# Mutating a minibinder against the peptidase ImmA

Target, the zinc-dependent M78 family peptidase ImmA from Desulfovibrio: MSSWQKVLDTAKDLRNRYHHDGQPLEETFRKICSEKNIELQYAEQGEHTSQKDGKLTITLPLNTSRVRDNFTMAHELGHIFLEHPLNEDGVIHRSGVSTKEEVEANLFAAEFLMPKEQFIEAAKKYNYDEKQLSNEFEVSKTASLVRMSALKLTSK

Starting design, a 68-residue minibinder: MTLEELEELLELFERVEELAEEEGKDFSFFLPYENEEGEVLFMVPIKDDIEEIRRIIKDLKKAIKEAQ

In silico complex, binder last:
């Protein structure tokens, strides 16, 4: 209850500040990175956040779908805004064994991309259809399905 | 975890498996699955690791059998 609420509130506050109706997530991410001086780059060793000379960089993998990139961006922003510590190389990694920080970053991403109240409303509007939800929130169908299950939303 | 929670997770993962075969590389990462009390019961993989999804399904079926 307690530690998860801080994660959820942080995600809600960030989304509410930068995301507006009708705005694609790509623009929202650009606004956040611009204001917070976060550089975005693409590399084969993607899916991490690094810091050099006080400059934060989010690295995304090459040849991934837009919906996967959205989740990766939200996940890495979670590490940044939850102030997760850098590892020995000055890098925050998303991969591997789940740690508390990785759980928090995933919870952050879920709330940022699919805010609970808006997602519940959309699920009812679309009769719990994961395809329409995935289009609405710019996430994968699997993410929509898992989000519905986690929020106890069902078509019946 | 209760029998009901295990059965809900199994149903979810079987549907995740179906979508994993369809979507390919459009998987995202992990999403937490919580009970009504806000406890994280499981981190649901939503990436294209179909073998991990299948292993989880096997483990859930075993857990359900043992809870009966």

The site is mostly helical. The binder's first helix lies against the target's Lys141, Thr142, Leu145, Val146 and Ser149, while its strands and loops reach target residues including Trp4, Phe71, Val103 and Asn106.

Every structure and outcome here is computed, and none is measured. Each candidate mutates the reference, the best binder so far, and is compared with it. Mutations carry forward only when a candidate becomes the reference.

## Threonine in place of Phe30 and Ile46

What does threonine do in each of the binder's two strands?

Prediction: The candidate scores below the reference, with no reliable pose. Phe30 only grazes the target's Phe71 and Asn106 in the reference, and Ile46 has no stable contact. Lost hydrophobic bulk may matter, but neither mutation is isolated.

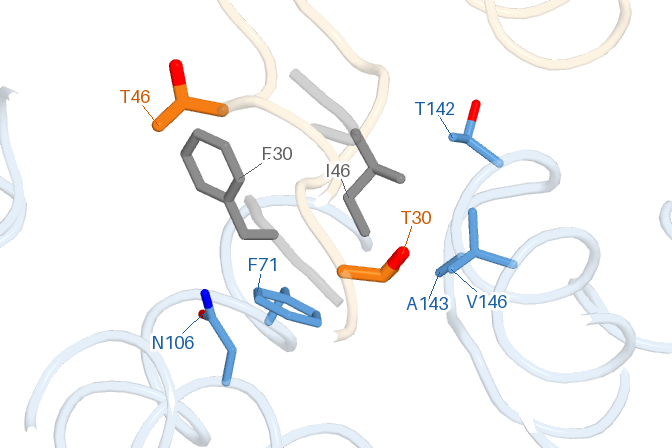
Threonine replaces Phe30 and Ile46 near target Phe71 and Asn106, with old side chains gray, new ones orange and target residues blue. Only one of the repeated predictions is pictured each time, with dashes for its possible hydrogen bonds; the discussion ignores those that don't recur across predictions.

## Phenylalanine in place of Leu12 and Tyr33

How does phenylalanine fare in both the first helix and the first strand?

Prediction: Predicted binding is reduced, and the pose is uncertain. In the reference, Leu12 rests on the target's Leu145, Val146 and Ser149, and Tyr33 hydrogen-bonds to target Lys152. Crowding at 12 or the missing hydroxyl at 33 could be responsible.

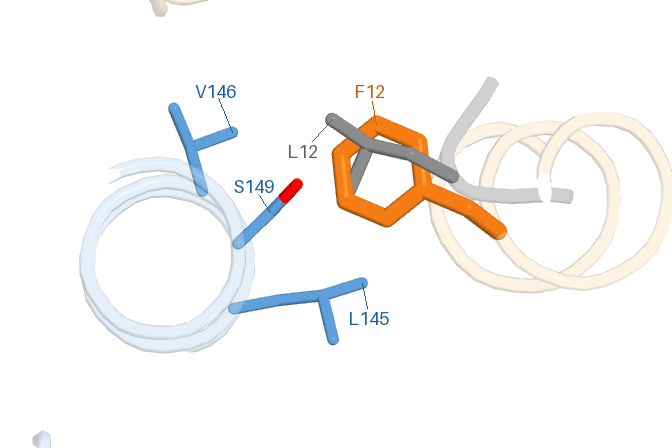
Phenylalanine replaces Leu12 near target Leu145, Val146 and Ser149.

## Glutamine in place of Leu19, isoleucine in place of Phe27

What follows from changing a helix and a loop residue together?

Prediction: The candidate is predicted to bind more weakly and cannot be placed with confidence. The original Leu19 packs against target Leu145, while Phe27 merely brushes target Arg68 and Thr142. The pair leaves the cause open.

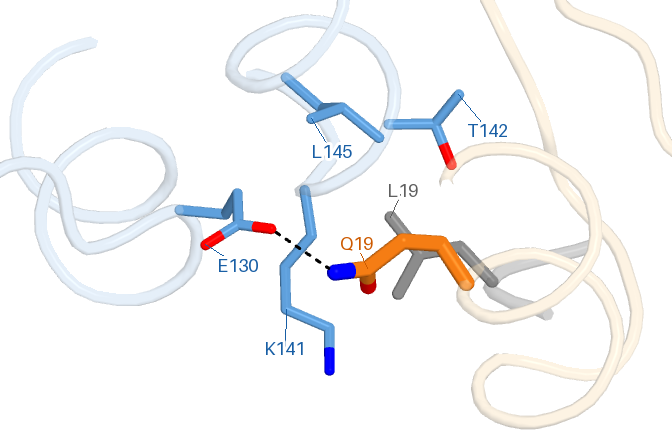
Glutamine replaces Leu19 near target Lys141, Thr142 and Leu145.

## Methionine in place of Phe29

What if this first-strand ring becomes a flexible chain?

Prediction: Predicted binding is essentially unchanged, and the reference stays. Methionine leans on the target's Phe71 as phenylalanine does, suggesting that aromaticity is dispensable here.

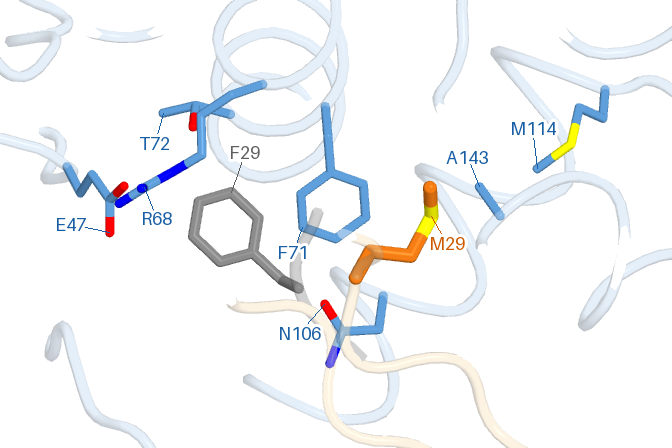
Methionine replaces Phe29 near target Phe71.

## Threonine in place of Val16, tyrosine in place of Phe29

What do added hydroxyls do in the first helix and first strand?

Prediction: Predicted affinity is lower, and no dependable pose emerges. In the reference, Val16 meets target Thr142 and Phe29 meets target Phe71. Burying either hydroxyl without a partner could be costly.

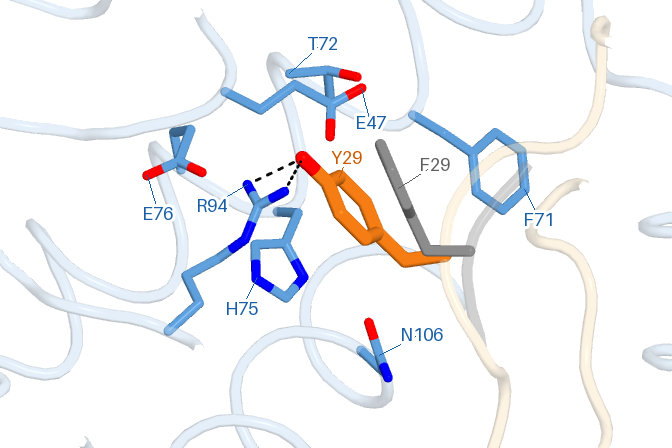
Tyrosine replaces Phe29 near target Phe71 and His75.

## Lysine in place of Glu8

How does the first helix take a charge reversal?

Prediction: The candidate scores about level with the reference and is set aside. Glu8's salt bridge to target Lys152 disappears, and lysine finds no lasting partner, so the bridge seems to contribute little.

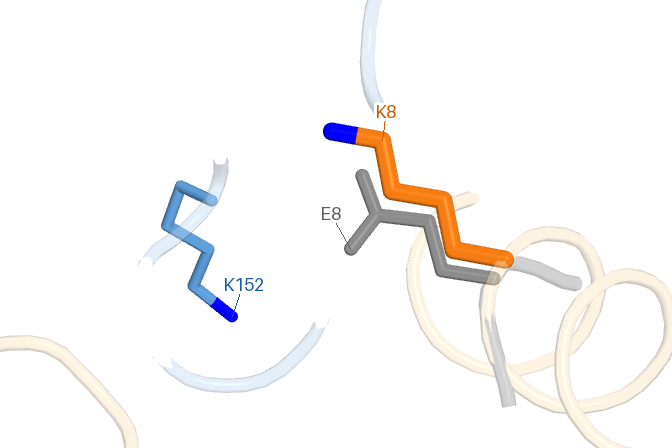
Lysine replaces Glu8 near target Lys152.

## Leucine in place of Ile46

Does side-chain branching matter in the second strand?

Prediction: Predicted affinity stays about the same, so isoleucine remains. Leucine reaches target Ser95 where isoleucine has no steady partner, and binder Glu23 gains target Ser140, to no evident benefit.

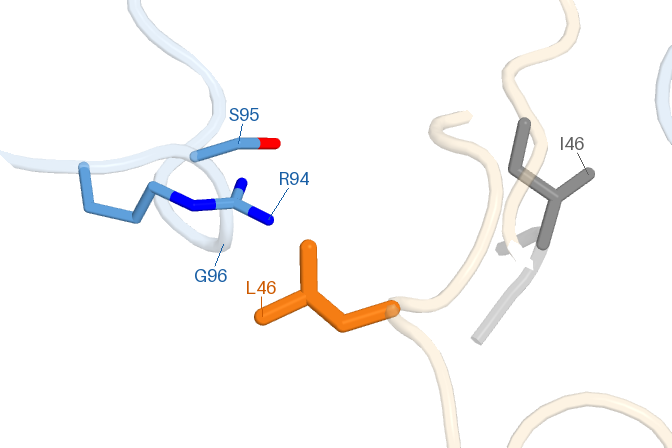
Leucine replaces Ile46 near target Ser95, with the old binder overlaid on the new pose.

## Glutamine in place of Leu19

What does this helix mutation do alone?

Prediction: It is expected to reduce affinity, again leaving no trustworthy pose. It is harmful without any change at 27, probably because a polar amide is a poor substitute for leucine against the target's hydrophobic Leu145.

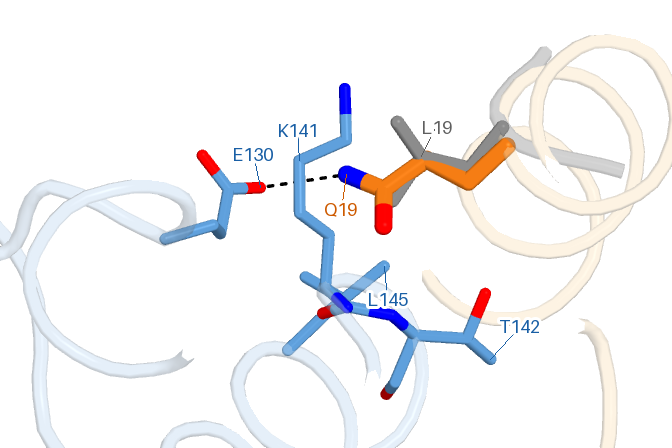
Glutamine alone replaces Leu19 near target Thr142 and Leu145.

## Tryptophan in place of Tyr33, aspartate in place of Met43

How do a larger ring in the first strand and an acid in the second combine?

Prediction: Predicted binding is improved, and this candidate becomes the reference. Trp33 hydrogen-bonds to target Ser149, giving up tyrosine's contacts with target Ala150 and Lys152. Asp43 keeps methionine's packing on target Val103 and hydrogen-bonds to target Asn106, whose amide suits a carboxylate. Either mutation may supply the gain.

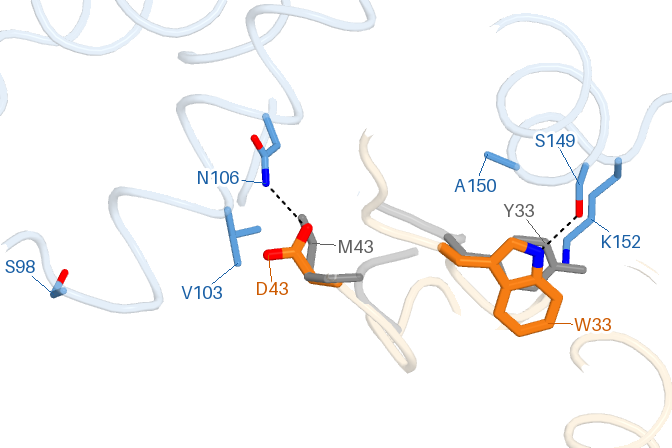
Aspartate replaces Met43 and tryptophan replaces Tyr33, near target Val103, Asn106 and Ser149.

## Alanine in place of Pro45

What happens when the second strand loses a proline?

Prediction: The candidate scores above the reference and replaces it. Contacts do not explain this: both residues only skim the target's Phe71 and Asn106, and binder Trp33 and Glu34 lose hydrogen bonds. Alanine restores a backbone NH, which may suit the strand.

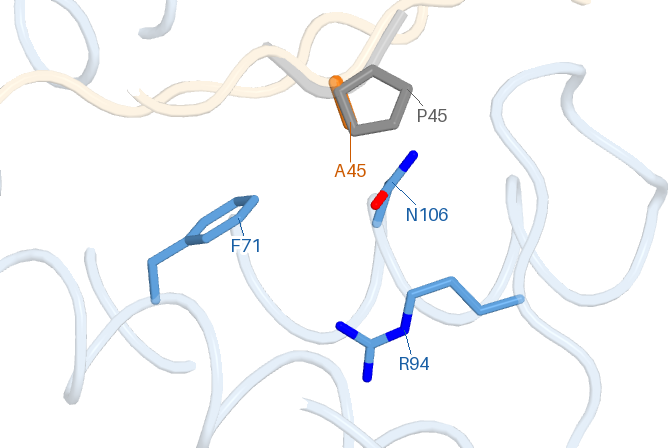
Alanine replaces Pro45 near target Phe71 and Asn106.

## Lysine in place of Phe27, valine in place of Pro32

What comes of mutating the loop and first strand at once?

Prediction: This candidate is predicted to bind more tightly and is the new reference. Phe27's packing on target Thr142 gives way to a backbone hydrogen bond from Lys27. Val32, a good strand former, adds target Asn106 to proline's contact with target Leu107. Binder Phe30 gains target His75, while binder Glu22 loses its salt bridge. The credit cannot be divided between the mutations.

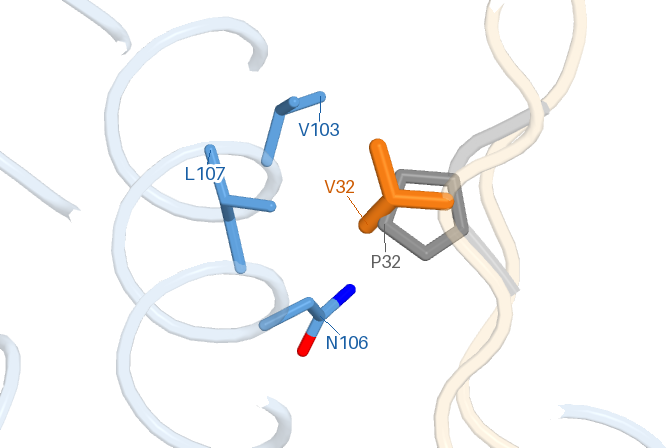
Valine replaces Pro32 near target Asn106 and Leu107.

## Tyrosine in place of Val40

What does a large ring do in this loop?

Prediction: Predicted affinity is much lower. Valine touches the target's Trp4 and Val103, whereas tyrosine keeps only Trp4. Distant contacts also go, including binder Leu12 with target Val146, so the ring may shift the whole binder.

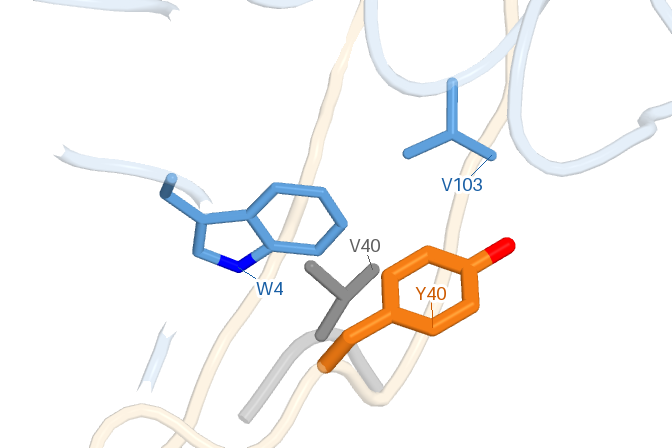
Tyrosine replaces Val40 near target Trp4 and Val103.

## Glutamate in place of Trp33

How does an acid fare at this first-strand position?

Prediction: The candidate scores far below the reference. Trp33 now only lightly touches the target's Ser149, Ala150 and Lys152, and glutamate just grazes Lys152. Binder Leu12 and Phe30 lose contacts too, suggesting that the ring helps seat its neighbours.

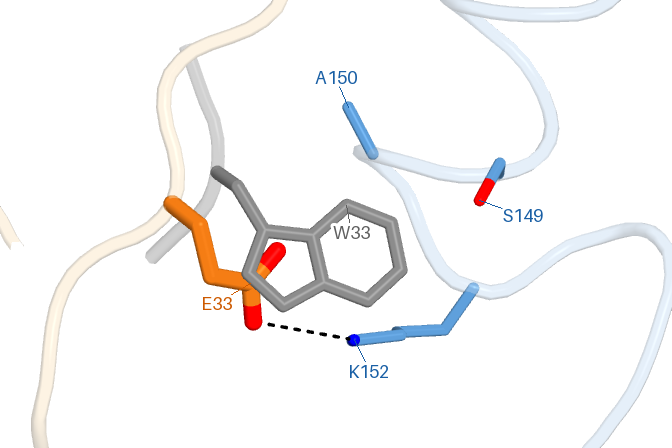
Glutamate replaces Trp33 near target Ser149, Ala150 and Lys152.

## Glutamine in place of Trp33, threonine in place of Ile46

What about an uncharged polar residue in each strand?

Prediction: Predicted binding is greatly reduced. Both original residues touch the target lightly, neither replacement holds a contact, and binder Leu12 again leaves target Val146. This fits a need for a ring at 33, though Thr46 may share the blame.

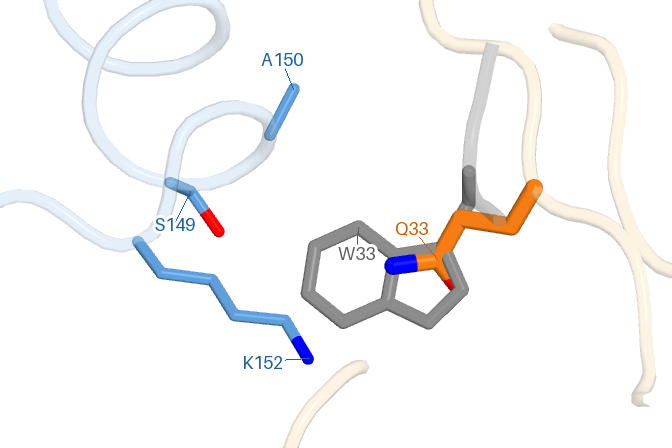
Glutamine replaces Trp33 near target Ser149, Ala150 and Lys152.

## Aspartate in place of Glu8, leucine in place of Ser28

How do a shorter acid in the helix and a bulkier loop residue combine?

Prediction: The pair is expected to reduce affinity sharply. Asp8 loses the bridge to target Lys152. Leu28 adds packing on target Arg68 but loses serine's backbone hydrogen bond to target Ser140, and binder Phe30 leaves target Phe71 and His75. Since lysine at 8 is tolerated in the starting design, crowding at 28 is the likelier cause, though unproven.

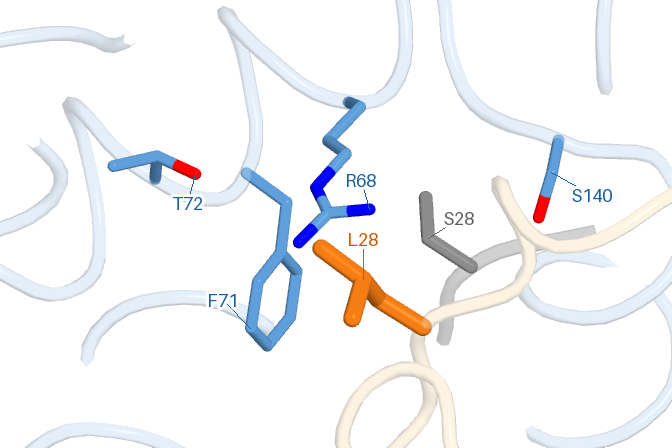
Leucine replaces Ser28 near target Arg68, Phe71 and Ser140.

## Tyrosine in place of Phe30

What does a hydroxyl on this first-strand ring do?

Prediction: The candidate is predicted to bind more weakly. Both rings sit against the target's Phe71, His75, Asn106 and Ala109, although binder Lys47 now loses Phe71. The ring's contacts offer no explanation, but burying the hydroxyl may carry a cost.

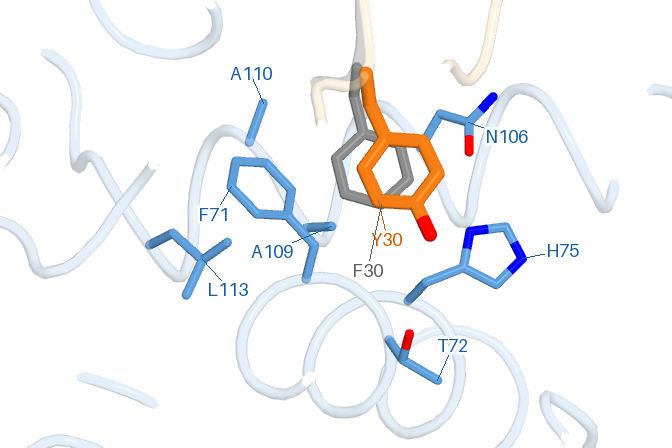
Tyrosine replaces Phe30 near target Phe71, His75, Asn106 and Ala109.

## Isoleucine in place of Arg15

What if this helix position turns hydrophobic?

Prediction: Predicted affinity falls steeply. Isoleucine keeps arginine's packing on target Leu145 but cannot form its salt bridge with target Glu130, and binder Leu19 also leaves Glu130. The charge pair probably helps anchor the helix.

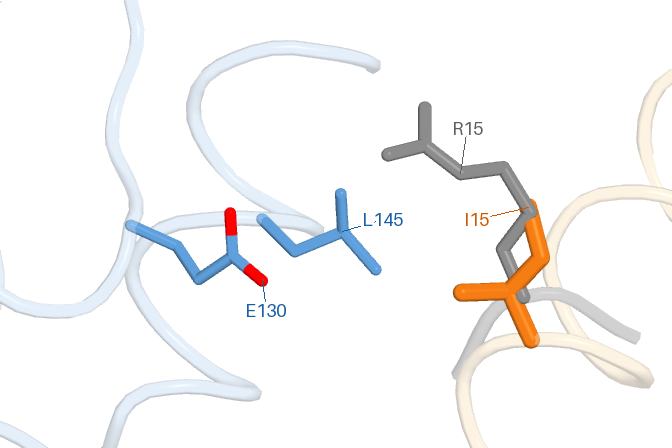
Isoleucine replaces Arg15 near target Glu130 and Leu145.

## Methionine in place of Glu34

What if this first-strand position turns hydrophobic?

Prediction: The mutation is expected to enhance affinity, and it enters the reference. Glutamate hardly reaches the target's Leu107 and Lys152, whereas methionine settles against target Trp4 and Leu107. That nonpolar patch plausibly prefers an uncharged, flexible chain.

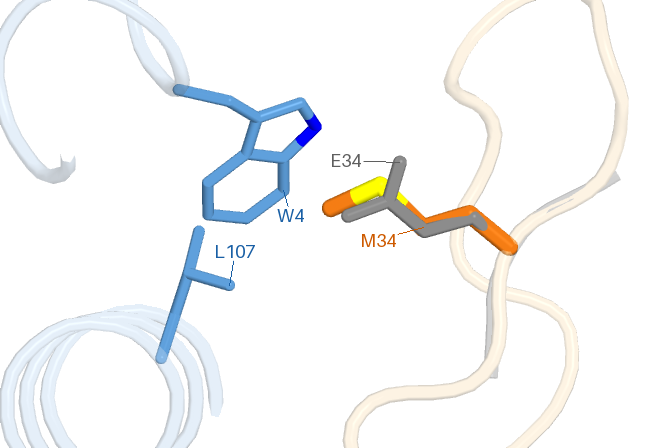
Methionine replaces Glu34 near target Trp4 and Leu107.

## Isoleucine in place of Val16

What does an extra carbon do in the first helix?

Prediction: The candidate scores below the reference. Isoleucine keeps valine's contact with target Thr142 and adds target Val146, yet the added bulk may be more than the space allows.

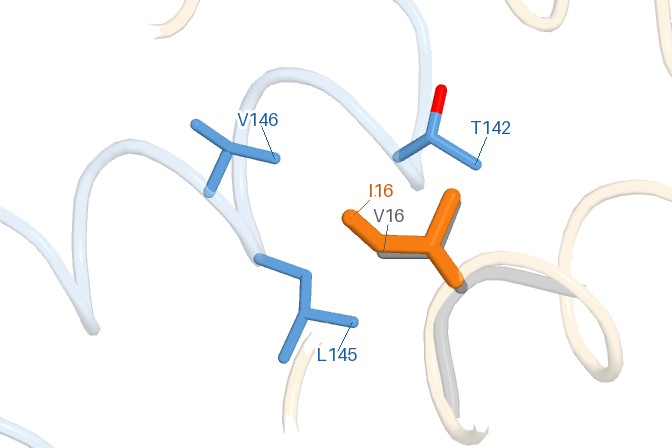
Isoleucine replaces Val16 near target Thr142 and Val146.

## The resulting design

The best design overall is the Met34 candidate, carrying Lys27, Val32, Trp33, Met34, Asp43 and Ala45. It has a confidently modelled interface and scores far above the starting design.

Final sequence: MTLEELEELLELFERVEELAEEEGKDKSFFLVWMNEEGEVLFDVAIKDDIEEIRRIIKDLKKAIKEAQ

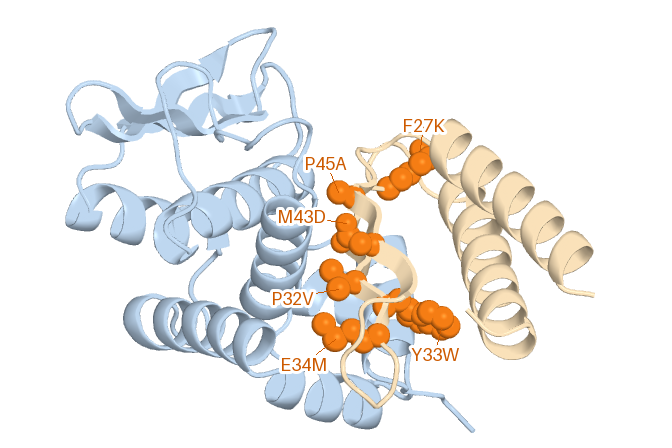
The final complex shows the target in pale blue, the binder in pale orange and side chains that differ from the start as orange spheres.

## What this target wants from a binder

Along the binder's first helix, the predictions favor leucines at 12 and 19 against target Leu145, a compact valine at 16 against target Thr142, and arginine at 15 paired with target Glu130.

In the first strand, they favor phenylalanine at 30 against target Phe71 and His75, a large aromatic at 33 beside target Ser149, and methionine at 34 against target Trp4 and Leu107. Valine suits loop position 40, and alanine is preferred to proline at 45. Lys27, Val32 and Asp43 belong to favored pairs, with their individual value unknown.

The predictions argue against glutamine at 19, glutamate at 33, tyrosine at 30 or 40, isoleucine at 15 or 16 and, less certainly, bulk at 28. Added contacts alone do not ensure higher predicted affinity.